# Fitting a minibinder to a YopX domain

The site on this YopX protein domain-containing protein mixes aromatic and aliphatic side chains with charged groups and exposed backbone. A binder has to cover the oily patches while leaving polar atoms either a partner or access to water.

Target sequence: MMPKYRVWDKYTGRIHDVVGFDFIETEVHYENYAEAEALIHARDFKDVELMQSTGLKDKNNNEIYAGDIVEFEDEILEMPDDESVIGTINRAVISIDVVNGIQLKDFMFEGAVSENDYFEYIDIKSFLRYDCEVKGNIFESSHLLEVTE

Starting minibinder, 73 residues: MKEAEILDVWEAEKDGETYLVIFFYYDDKLYFAAYNKDEDEVVKVAAIGGDDDEEIDVKVVEDEDGEVTVYVD

A model of the two together, with the target as the first chain:
């Protein structure tokens, strides 16, 4: 069975759900979103960016892909009595590392900067499933990672 | 020859032949290879997500346990 992917297509500027690959013509196939004419569209491999499925879902039951931006509140703090970080909104990019698996990268912390060793102490599957919400992705929504100051 | 980092591998059929479709990283670029299992032949290699100014050659090895390795020349 083919692994589950999305693509960002540089010609449409949009994310599409992959329905197939043509490995001879080097094309990705996805359905056209115009439901009146549900056509399979083909795009050359060089003109897309792949987003691999993590196989996991966020707290709203949305499937999580590499390149997604997830949002979460501070739940575990190194300084639990620091009120400046309580209730802050944080974001990170989902990445799939060949060696280490599913990872959070490129953190944006609204109120504080946390060290990136939470993965050693937090169950990533539970964190994604219960504490995270997909808000966008690095291709369409990169502004979500900008620090406003 | 250097060993590539495998992202994903699956089997696919086309015209009655069985292929391995392999996504792999080499030199910080994502590539695709199609390997014909019946002929023991790599039939296609292409970059994904950008211009490929240089062709690469690959060799695909599948071991006894079904584990796939890609070597880039």
């Amino acid at each position: 069975m083919m692994p589950k992917y999305r693509v960002w297509d540089k010609y449409t500027g949009r994310i599409h759900d992959v329905v197939g690959f043509d490995f001879i013509e080097t094309e990705v196939h996805y359905e056209n979103y115009a439901e009146a004419e549900a056509l399979i569209h083909a795009r050359d491999f060089k003109d897309v960016e792949l987003m691999q499925s993590t196989g996991l879902k966020d707290k709203n039951n949305n499937e999580i892909y590499a390149g997604d931006i997830v949002e979460f509140e501070d739940e575990i703090l190194e300084m639990p009595d620091d009120e400046s970080v309580i209730g802050t909104i944080n974001r990170a990019v989902i990445s799939i590392d060949v060696v280490n698996g599913i990872q959070l990268k490129d953190f944006m912390f609204e109120g504080a900067v946390s060290e990136n060793d939470y993965f050693e102490y937090i169950d990533i599957k539970s964190f994604l499933r219960y504490d995270c919400e997909v808000k966008g992705n690095i291709f369409e929504s990169s502004h979500l990672l900008e620090v406003t100051e | 020859m250097k060993e590539a980092e495998i992202l994903d591998v699956w089997e696919a059929e086309k015209d009655g032949e069985t292929y391995l479709v392999i996504f792999f990283y080499y030199d910080d670029k994502l590539y695709f290879a199609a390997y014909n299992k019946d002929e023991d032949e790599v039939v296609k290699v292409a970059a994904i997500g950008g211009d490929d100014d240089e062709e690469i050659d690959v060799k695909v090895v599948e071991d006894e346990d079904g584990e796939v390795t890609v070597y880039v020349d």

All structures and binding outcomes here are computed estimates, and none has been tested experimentally.

The starting binder lays four strands and a loop across target residues that include Tyr5, Phe21, Phe23, Phe45 and Leu50. Substitutions are always in the binder. Each mutant is made from the current lead, initially the starting design, and compared with it.

## Ala12Ile and Gly49Lys

Binder Ala12 rests on target Phe23, and Gly49 forms backbone hydrogen bonds with target Phe45 and Val48. Against this mutant, the current lead has a large predicted advantage. No reliable bound arrangement emerges. Either larger side chain may crowd a close-fitting spot.

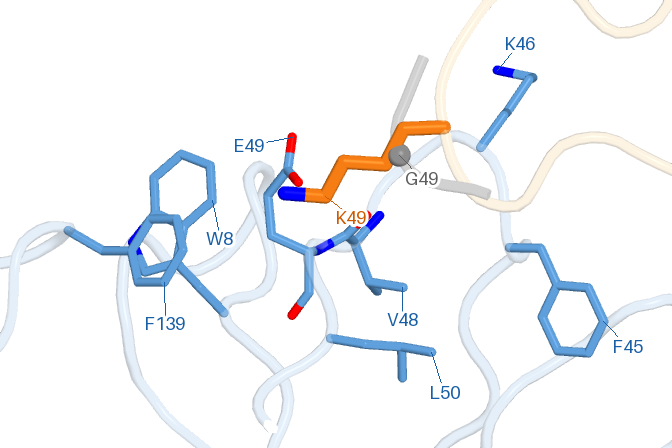
Gly49Lys laid onto the earlier pose near target Phe45 and Val48, with the old residue gray, the new one orange and target residues blue. The close-ups each come from a single predicted structure, whose polar contacts are dashed; the text goes by what most predictions agree on, which may be fewer bonds.

## Trp10Val and Gly49Arg

Binder Trp10 covers target Met2, Pro3 and Phe21, while Gly49 pairs with the target backbone. With these substitutions, the binder is predicted to grip worse. Val10 keeps only target Met2, and Arg49 loses the backbone bonds. The binder shifts, parting its Asp8 from target Tyr5. Both ends of the interface probably suffer.

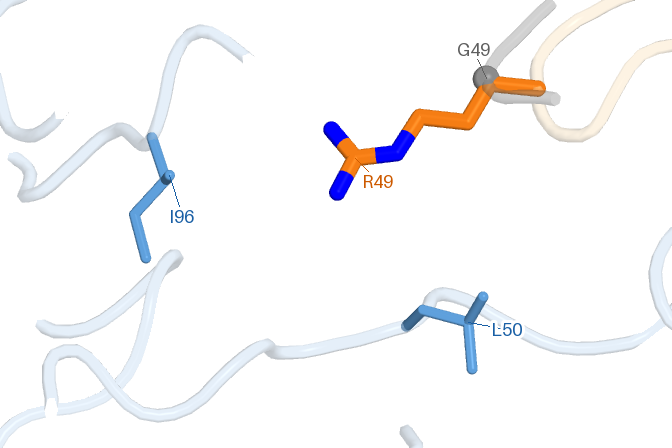
Gly49Arg near target Leu50 and Ile96, with the old binder laid onto the new pose.

## Phe23Leu and Gly49Asp

The binder's own Phe23 contacts target Tyr5, Phe21 and Leu50, and Gly49 bonds to target Phe45 and Val48. Predicted binding after the change is reduced. Leu23 only grazes target Tyr5, and Asp49 finds no lasting partner. Lost packing and lost backbone pairing could both contribute.

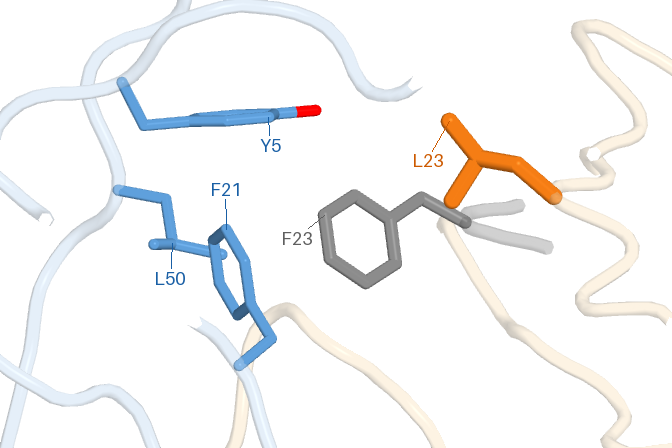
Phe23Leu beside target Tyr5, Phe21 and Leu50.

## Lys14Leu and Ile48Tyr

Binder Lys14 lies along target Phe23 and Ile24, while Ile48, in the loop, meets target Phe45 and Leu50. The substitutions leave the modelled hold far looser, with no dependable pose. Tyrosine may be too long and polar for its niche, though Leu14 could share the blame.

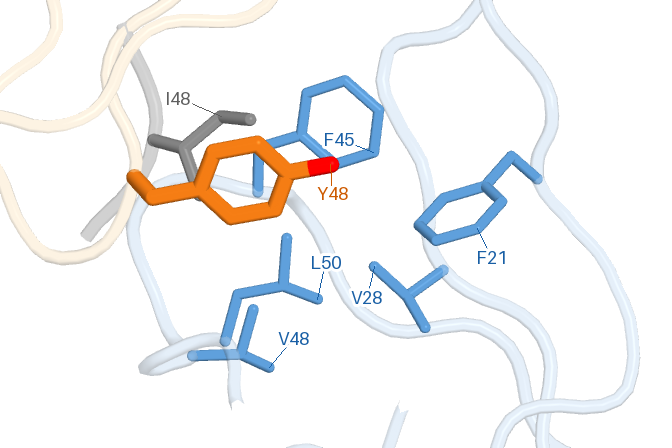
Ile48Tyr among target Phe21, Phe45, Val48 and Leu50.

## Glu5Trp and Ile48Phe

Binder Glu5 brushes target Val98, and Ile48 sits against target Phe45 and Leu50. This pair tends to worsen binding in the prediction. Yet Trp5 reaches target Val99, and Phe48 adds target Val48 to its partners. The contacts do not explain the decline.

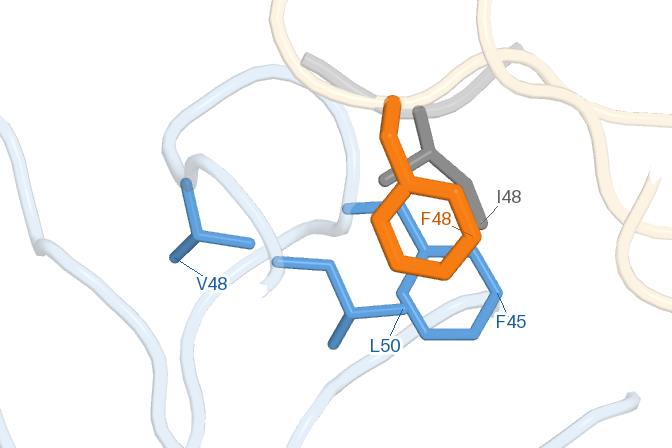
Ile48Phe beside target Phe45, Val48 and Leu50.

## Leu30Gln and Lys44Leu

Binder Leu30 touches target Leu50, and Lys44 touches target Ile24 and Thr26. The substitutions make predicted binding about the same. Gln30 makes only glancing contact, Leu44 meets target Phe23 and Thr26, and binder Ile6 gains a backbone hydrogen bond with target Val98. Gains may offset losses, and the lead stays.

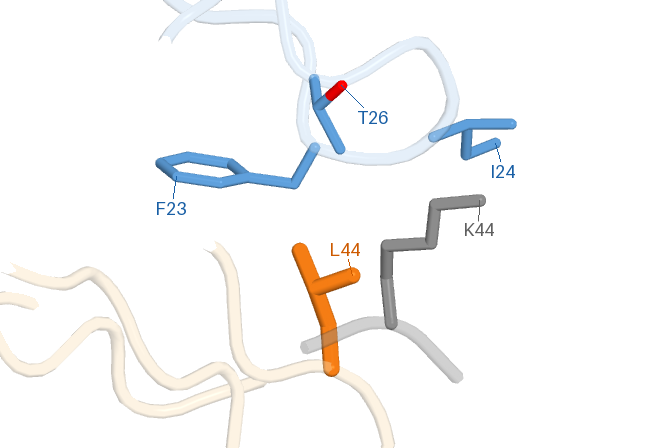
Lys44Leu beside target Phe23, Ile24 and Thr26.

## Ala46Arg and Ile48Thr

Binder Ala46 faces target Thr26, and Ile48 spans target Phe45 and Leu50. The computed advantage goes to the current lead. Arg46 hydrogen-bonds to target Thr26 and forms a salt bridge with target Asp44. However, Thr48 loses target Leu50, and binder Gly49 loses its bond to target Val48. The new polar contacts apparently cannot repay a loosened loop.

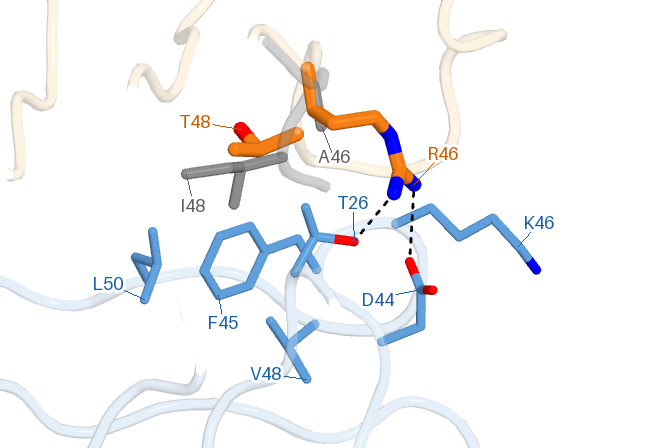
Ala46Arg and Ile48Thr near target Thr26, Asp44, Phe45 and Leu50.

## Tyr19Ile and Phe32Leu

Binder Tyr19 and Phe32 both touch target Phe23, and Phe32 also reaches target Phe45. With both rings replaced, the binder is expected to grip worse. The new residues keep those partners, but binder Lys14 leaves target Phe23 and binder Asp8 leaves target Pro3. Branched side chains may fill this space less snugly.

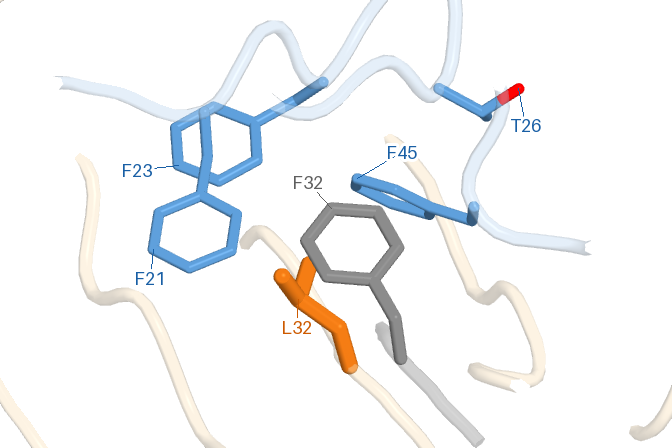
Phe32Leu among target Phe21, Phe23, Thr26 and Phe45.

## Ala34Ile and Ala46Leu

Binder Ala34 and Ala46, on the third and fourth strands, meet target Phe23 and Thr26 respectively. Computed binding after their enlargement is sharply reduced, and the binder has no trustworthy placement. Small side chains at one or both positions probably let the sheet approach closely.

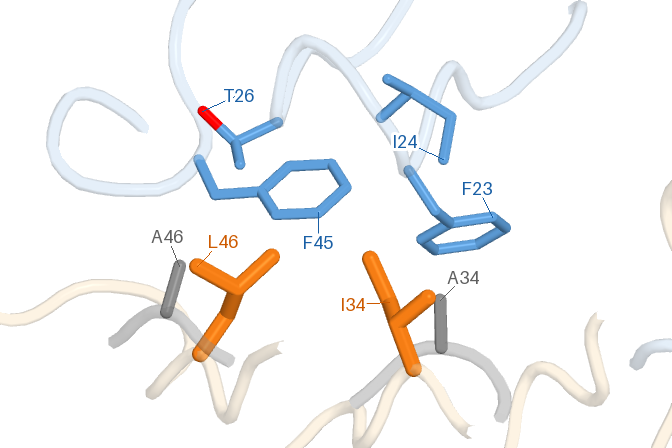
Ala34Ile and Ala46Leu near target Phe23, Ile24, Thr26 and Phe45.

## Lys44Phe and Gly49Trp

Binder Lys44 lies over target Ile24 and Thr26, and Gly49 holds the target backbone. These aromatic substitutions leave the predicted hold much looser. No convincing complex forms, so the cause is uncertain, but an indole ring may obstruct the loop's approach.

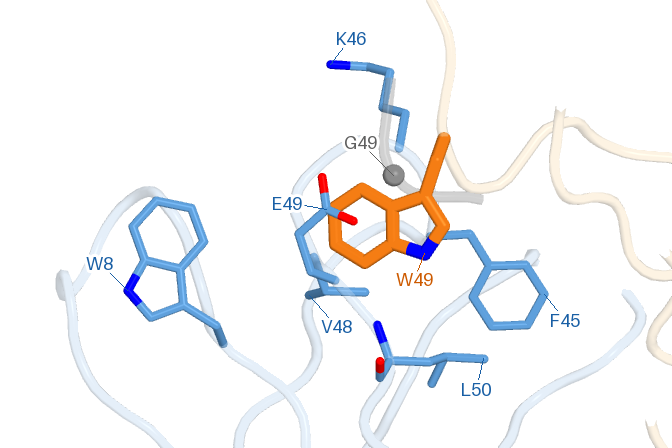
Gly49Trp laid onto the earlier pose near target Trp8, Phe45 and Val48.

## Asp8Leu and Tyr19Leu

Binder Asp8 touches target Pro3 and hydrogen-bonds to target Tyr5, while Tyr19 leans on target Phe23. The two leucines are expected to worsen binding greatly, and the pose becomes unreliable. Leucine cannot accept a hydrogen bond through its side chain, which may matter alongside the loss of the ring at position 19.

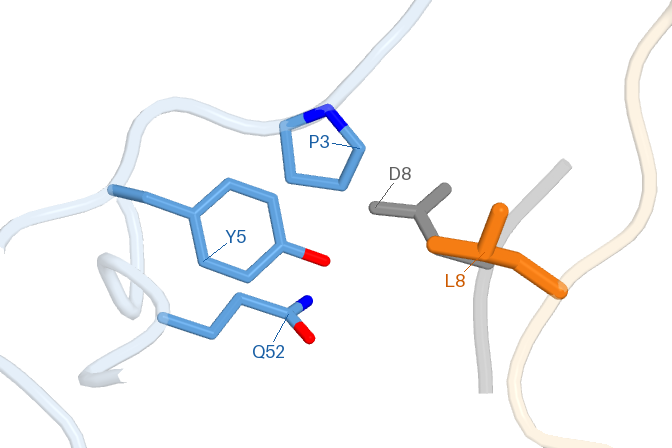
Asp8Leu beside target Pro3, Tyr5 and Gln52.

## Lys14Tyr and Phe32Ile

Binder Lys14 contacts target Phe23 and Ile24, and Phe32 bridges target Phe23 and Phe45. The substitutions make predicted binding weaker. Tyr14 keeps both partners, but binder Ile32 and Ala12 both lose target Phe23. Poorer enclosure of that ring is a likely cause.

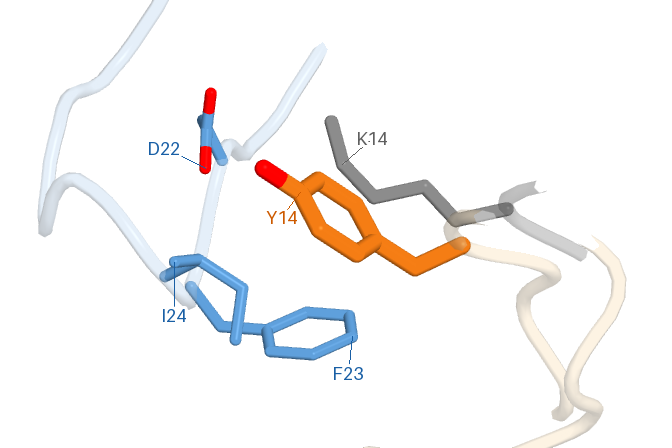
Lys14Tyr beside target Asp22, Phe23 and Ile24.

## Tyr19Phe and Gly49Trp

Binder Tyr19 meets target Phe23, and Gly49 pairs with target Phe45 and Val48. The modelled comparison favors the current lead. The binder shifts, bringing Phe19 to target Ile24 and Trp49 to target Leu50. Position 49 loses its backbone bonds, and binder Asp8 releases target Tyr5. Bulk in the loop plausibly drives the displacement.

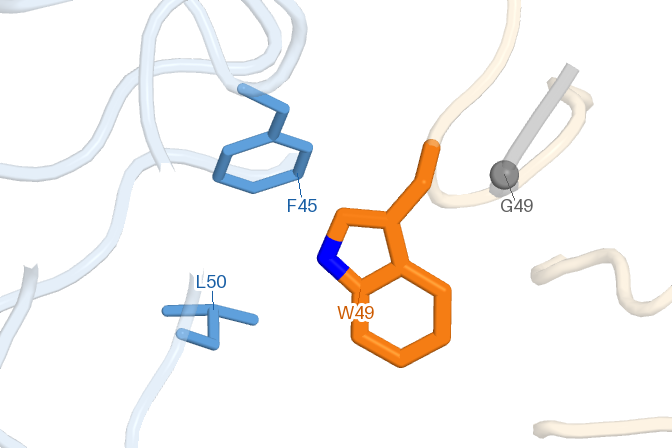
Gly49Trp near target Phe45 and Leu50, with the old binder laid onto the new pose.

## Phe23Ile and Lys44Arg

Binder Phe23 touches target Tyr5, Phe21 and Leu50, and Lys44 touches target Ile24 and Thr26. With these substitutions, the predicted grip is about the same, so the lead stays. Ile23 gives up target Phe21, which binder Phe32 picks up, and Arg44 adds a hydrogen bond to the backbone of target Ile24. These gains may compensate for the missing ring.

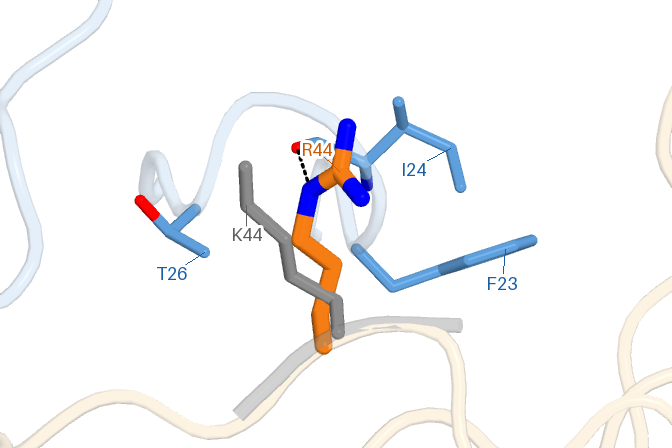
Lys44Arg beside target Phe23, Ile24 and Thr26.

## Lys14Arg and Gly50Ser

Binder Lys14 rests on target Phe23 and Ile24, and Gly50 shares a backbone hydrogen bond with target Lys46. Predicted binding after the change is improved, and this mutant becomes the current lead. Arg14 keeps the packing and adds a salt bridge to target Asp22, while Ser50 loses the backbone bond. Binder Trp10 and Phe32 also gain target Met1 and Thr26 respectively. Arginine's long stem and charged tip seem suited to this mixed patch, but neither substitution is tested alone.

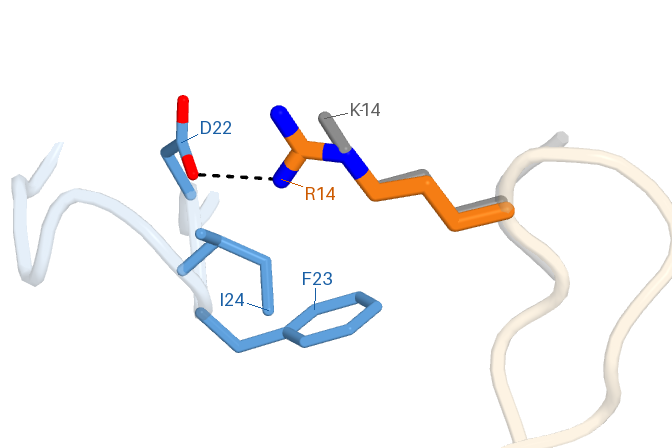
Lys14Arg beside target Asp22, Phe23 and Ile24.

## Leu7Met and Arg14Lys

In the new lead, binder Leu7 contacts target Gln52 and Val98, and Arg14 pairs with target Asp22. The substitutions leave the computed hold about as it was and are not kept. Met7 moves to target Tyr5, and Lys14 packs without the salt bridge. Either methionine compensates, or the bridge matters less than it appears to.

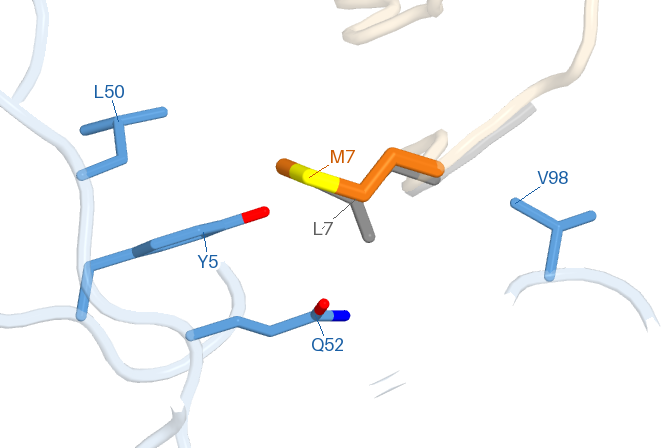
Leu7Met among target Tyr5, Leu50, Gln52 and Val98.

## Glu11Leu and Gly49Arg

Binder Glu11 skims target Met1, and Gly49 bonds to target Phe45 and Val48. This pair tends to worsen modelled binding. Leu11 remains peripheral. Arg49 keeps the bond to target Phe45 and gains a salt bridge with target Glu49, but loses the bond to target Val48. Full backbone pairing seems worth more than the added charge pair.

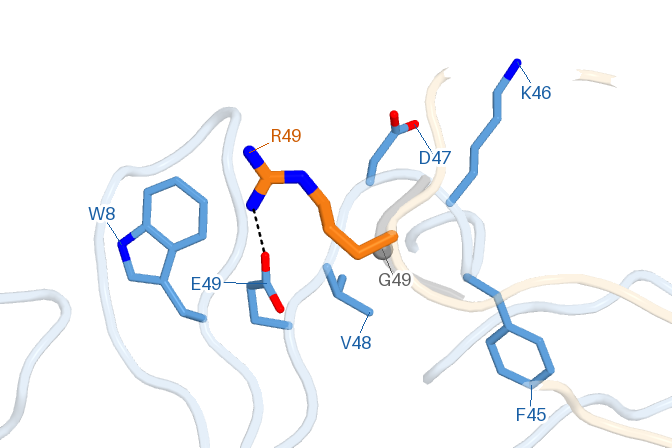
Gly49Arg near target Phe45, Val48 and Glu49.

## Phe32Met and Asp51Glu

Binder Phe32 contacts target Phe23, Thr26 and Phe45, while Asp51 only grazes target Lys46. The substitutions make predicted binding far stronger, and both are carried into the current lead. Met32 lies against target Phe23 and Phe45, and Glu51 stays marginal. Flexible, unbranched methionine may settle between the rings better than phenylalanine, leucine or isoleucine. The contacts alone do not explain so large a gain or show which substitution supplies it.

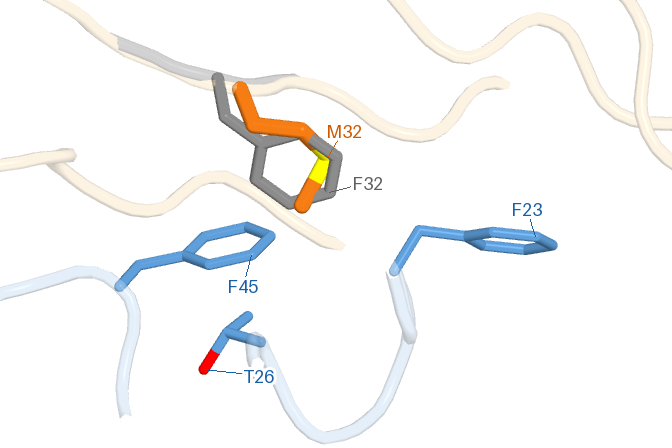
Phe32Met beside target Phe23, Thr26 and Phe45.

## Tyr25Trp and Glu51Lys

Binder Tyr25 rests on target Val98, and Glu51 brushes target Lys46. Against the current lead, the prediction is a tie, and the lead stays. Trp25 scarcely reaches target Val98, and Lys51 has no stable partner. Tolerance of the charge reversal suggests that position 51 contributes little, which points indirectly to Met32 as the source of the preceding gain.

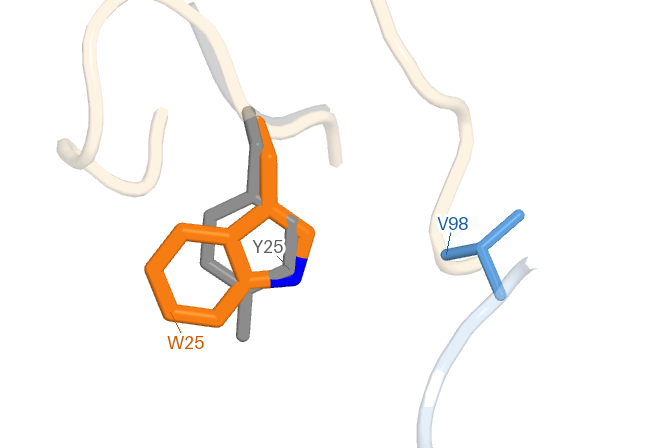
Tyr25Trp beside target Val98.

## The design with Lys14Arg, Phe32Met, Gly50Ser and Asp51Glu

The best design carries these four substitutions. It is predicted to bind far better than the start, and its interface is modelled with confidence.

Final sequence: MKEAEILDVWEAERDGETYLVIFFYYDDKLYMAAYNKDEDEVVKVAAIGSEDDEEIDVKVVEDEDGEVTVYVD

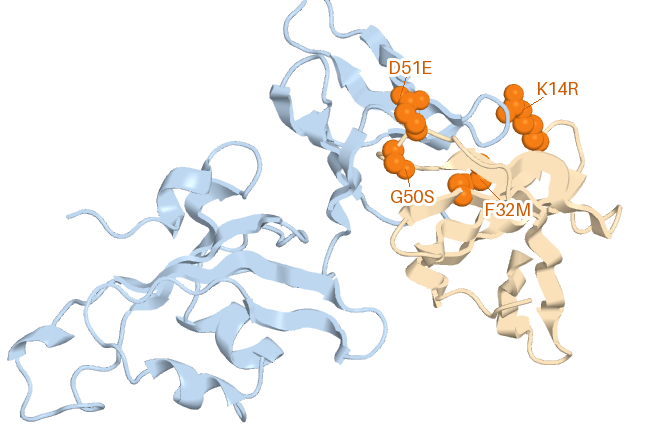
The whole final complex, with the target pale blue, the binder pale orange and side chains that differ from the start as orange spheres.

## What this target wants from a binder

Because substitutions come in pairs, preferences at single positions are inferences. The predictions favor a close hydrophobic fit around target Phe23 and Phe45. On the binder, that means flexible Met32, aliphatic Val21 and Ile48, aromatic Tyr19, and small alanines at 12, 34 and 46. Binder Trp10 and Phe23 cover the neighboring patch around target Phe21, although isoleucine is tolerated at 23 alongside Arg44.

At the rim, they favor binder Asp8 as a hydrogen-bond partner for target Tyr5, and arginine or lysine at binder position 14 beside target Asp22. Binder positions 7, 25, 30, 44 and 51 accept some variation.

In the loop, they favor binder Gly49, whose backbone pairs with target Phe45 and Val48; every mutant replacing it is predicted to bind worse. The changes to avoid are adding a side chain there, enlarging the interface alanines, placing a branched aliphatic residue at 32, and trading Ile48 for an aromatic or polar residue.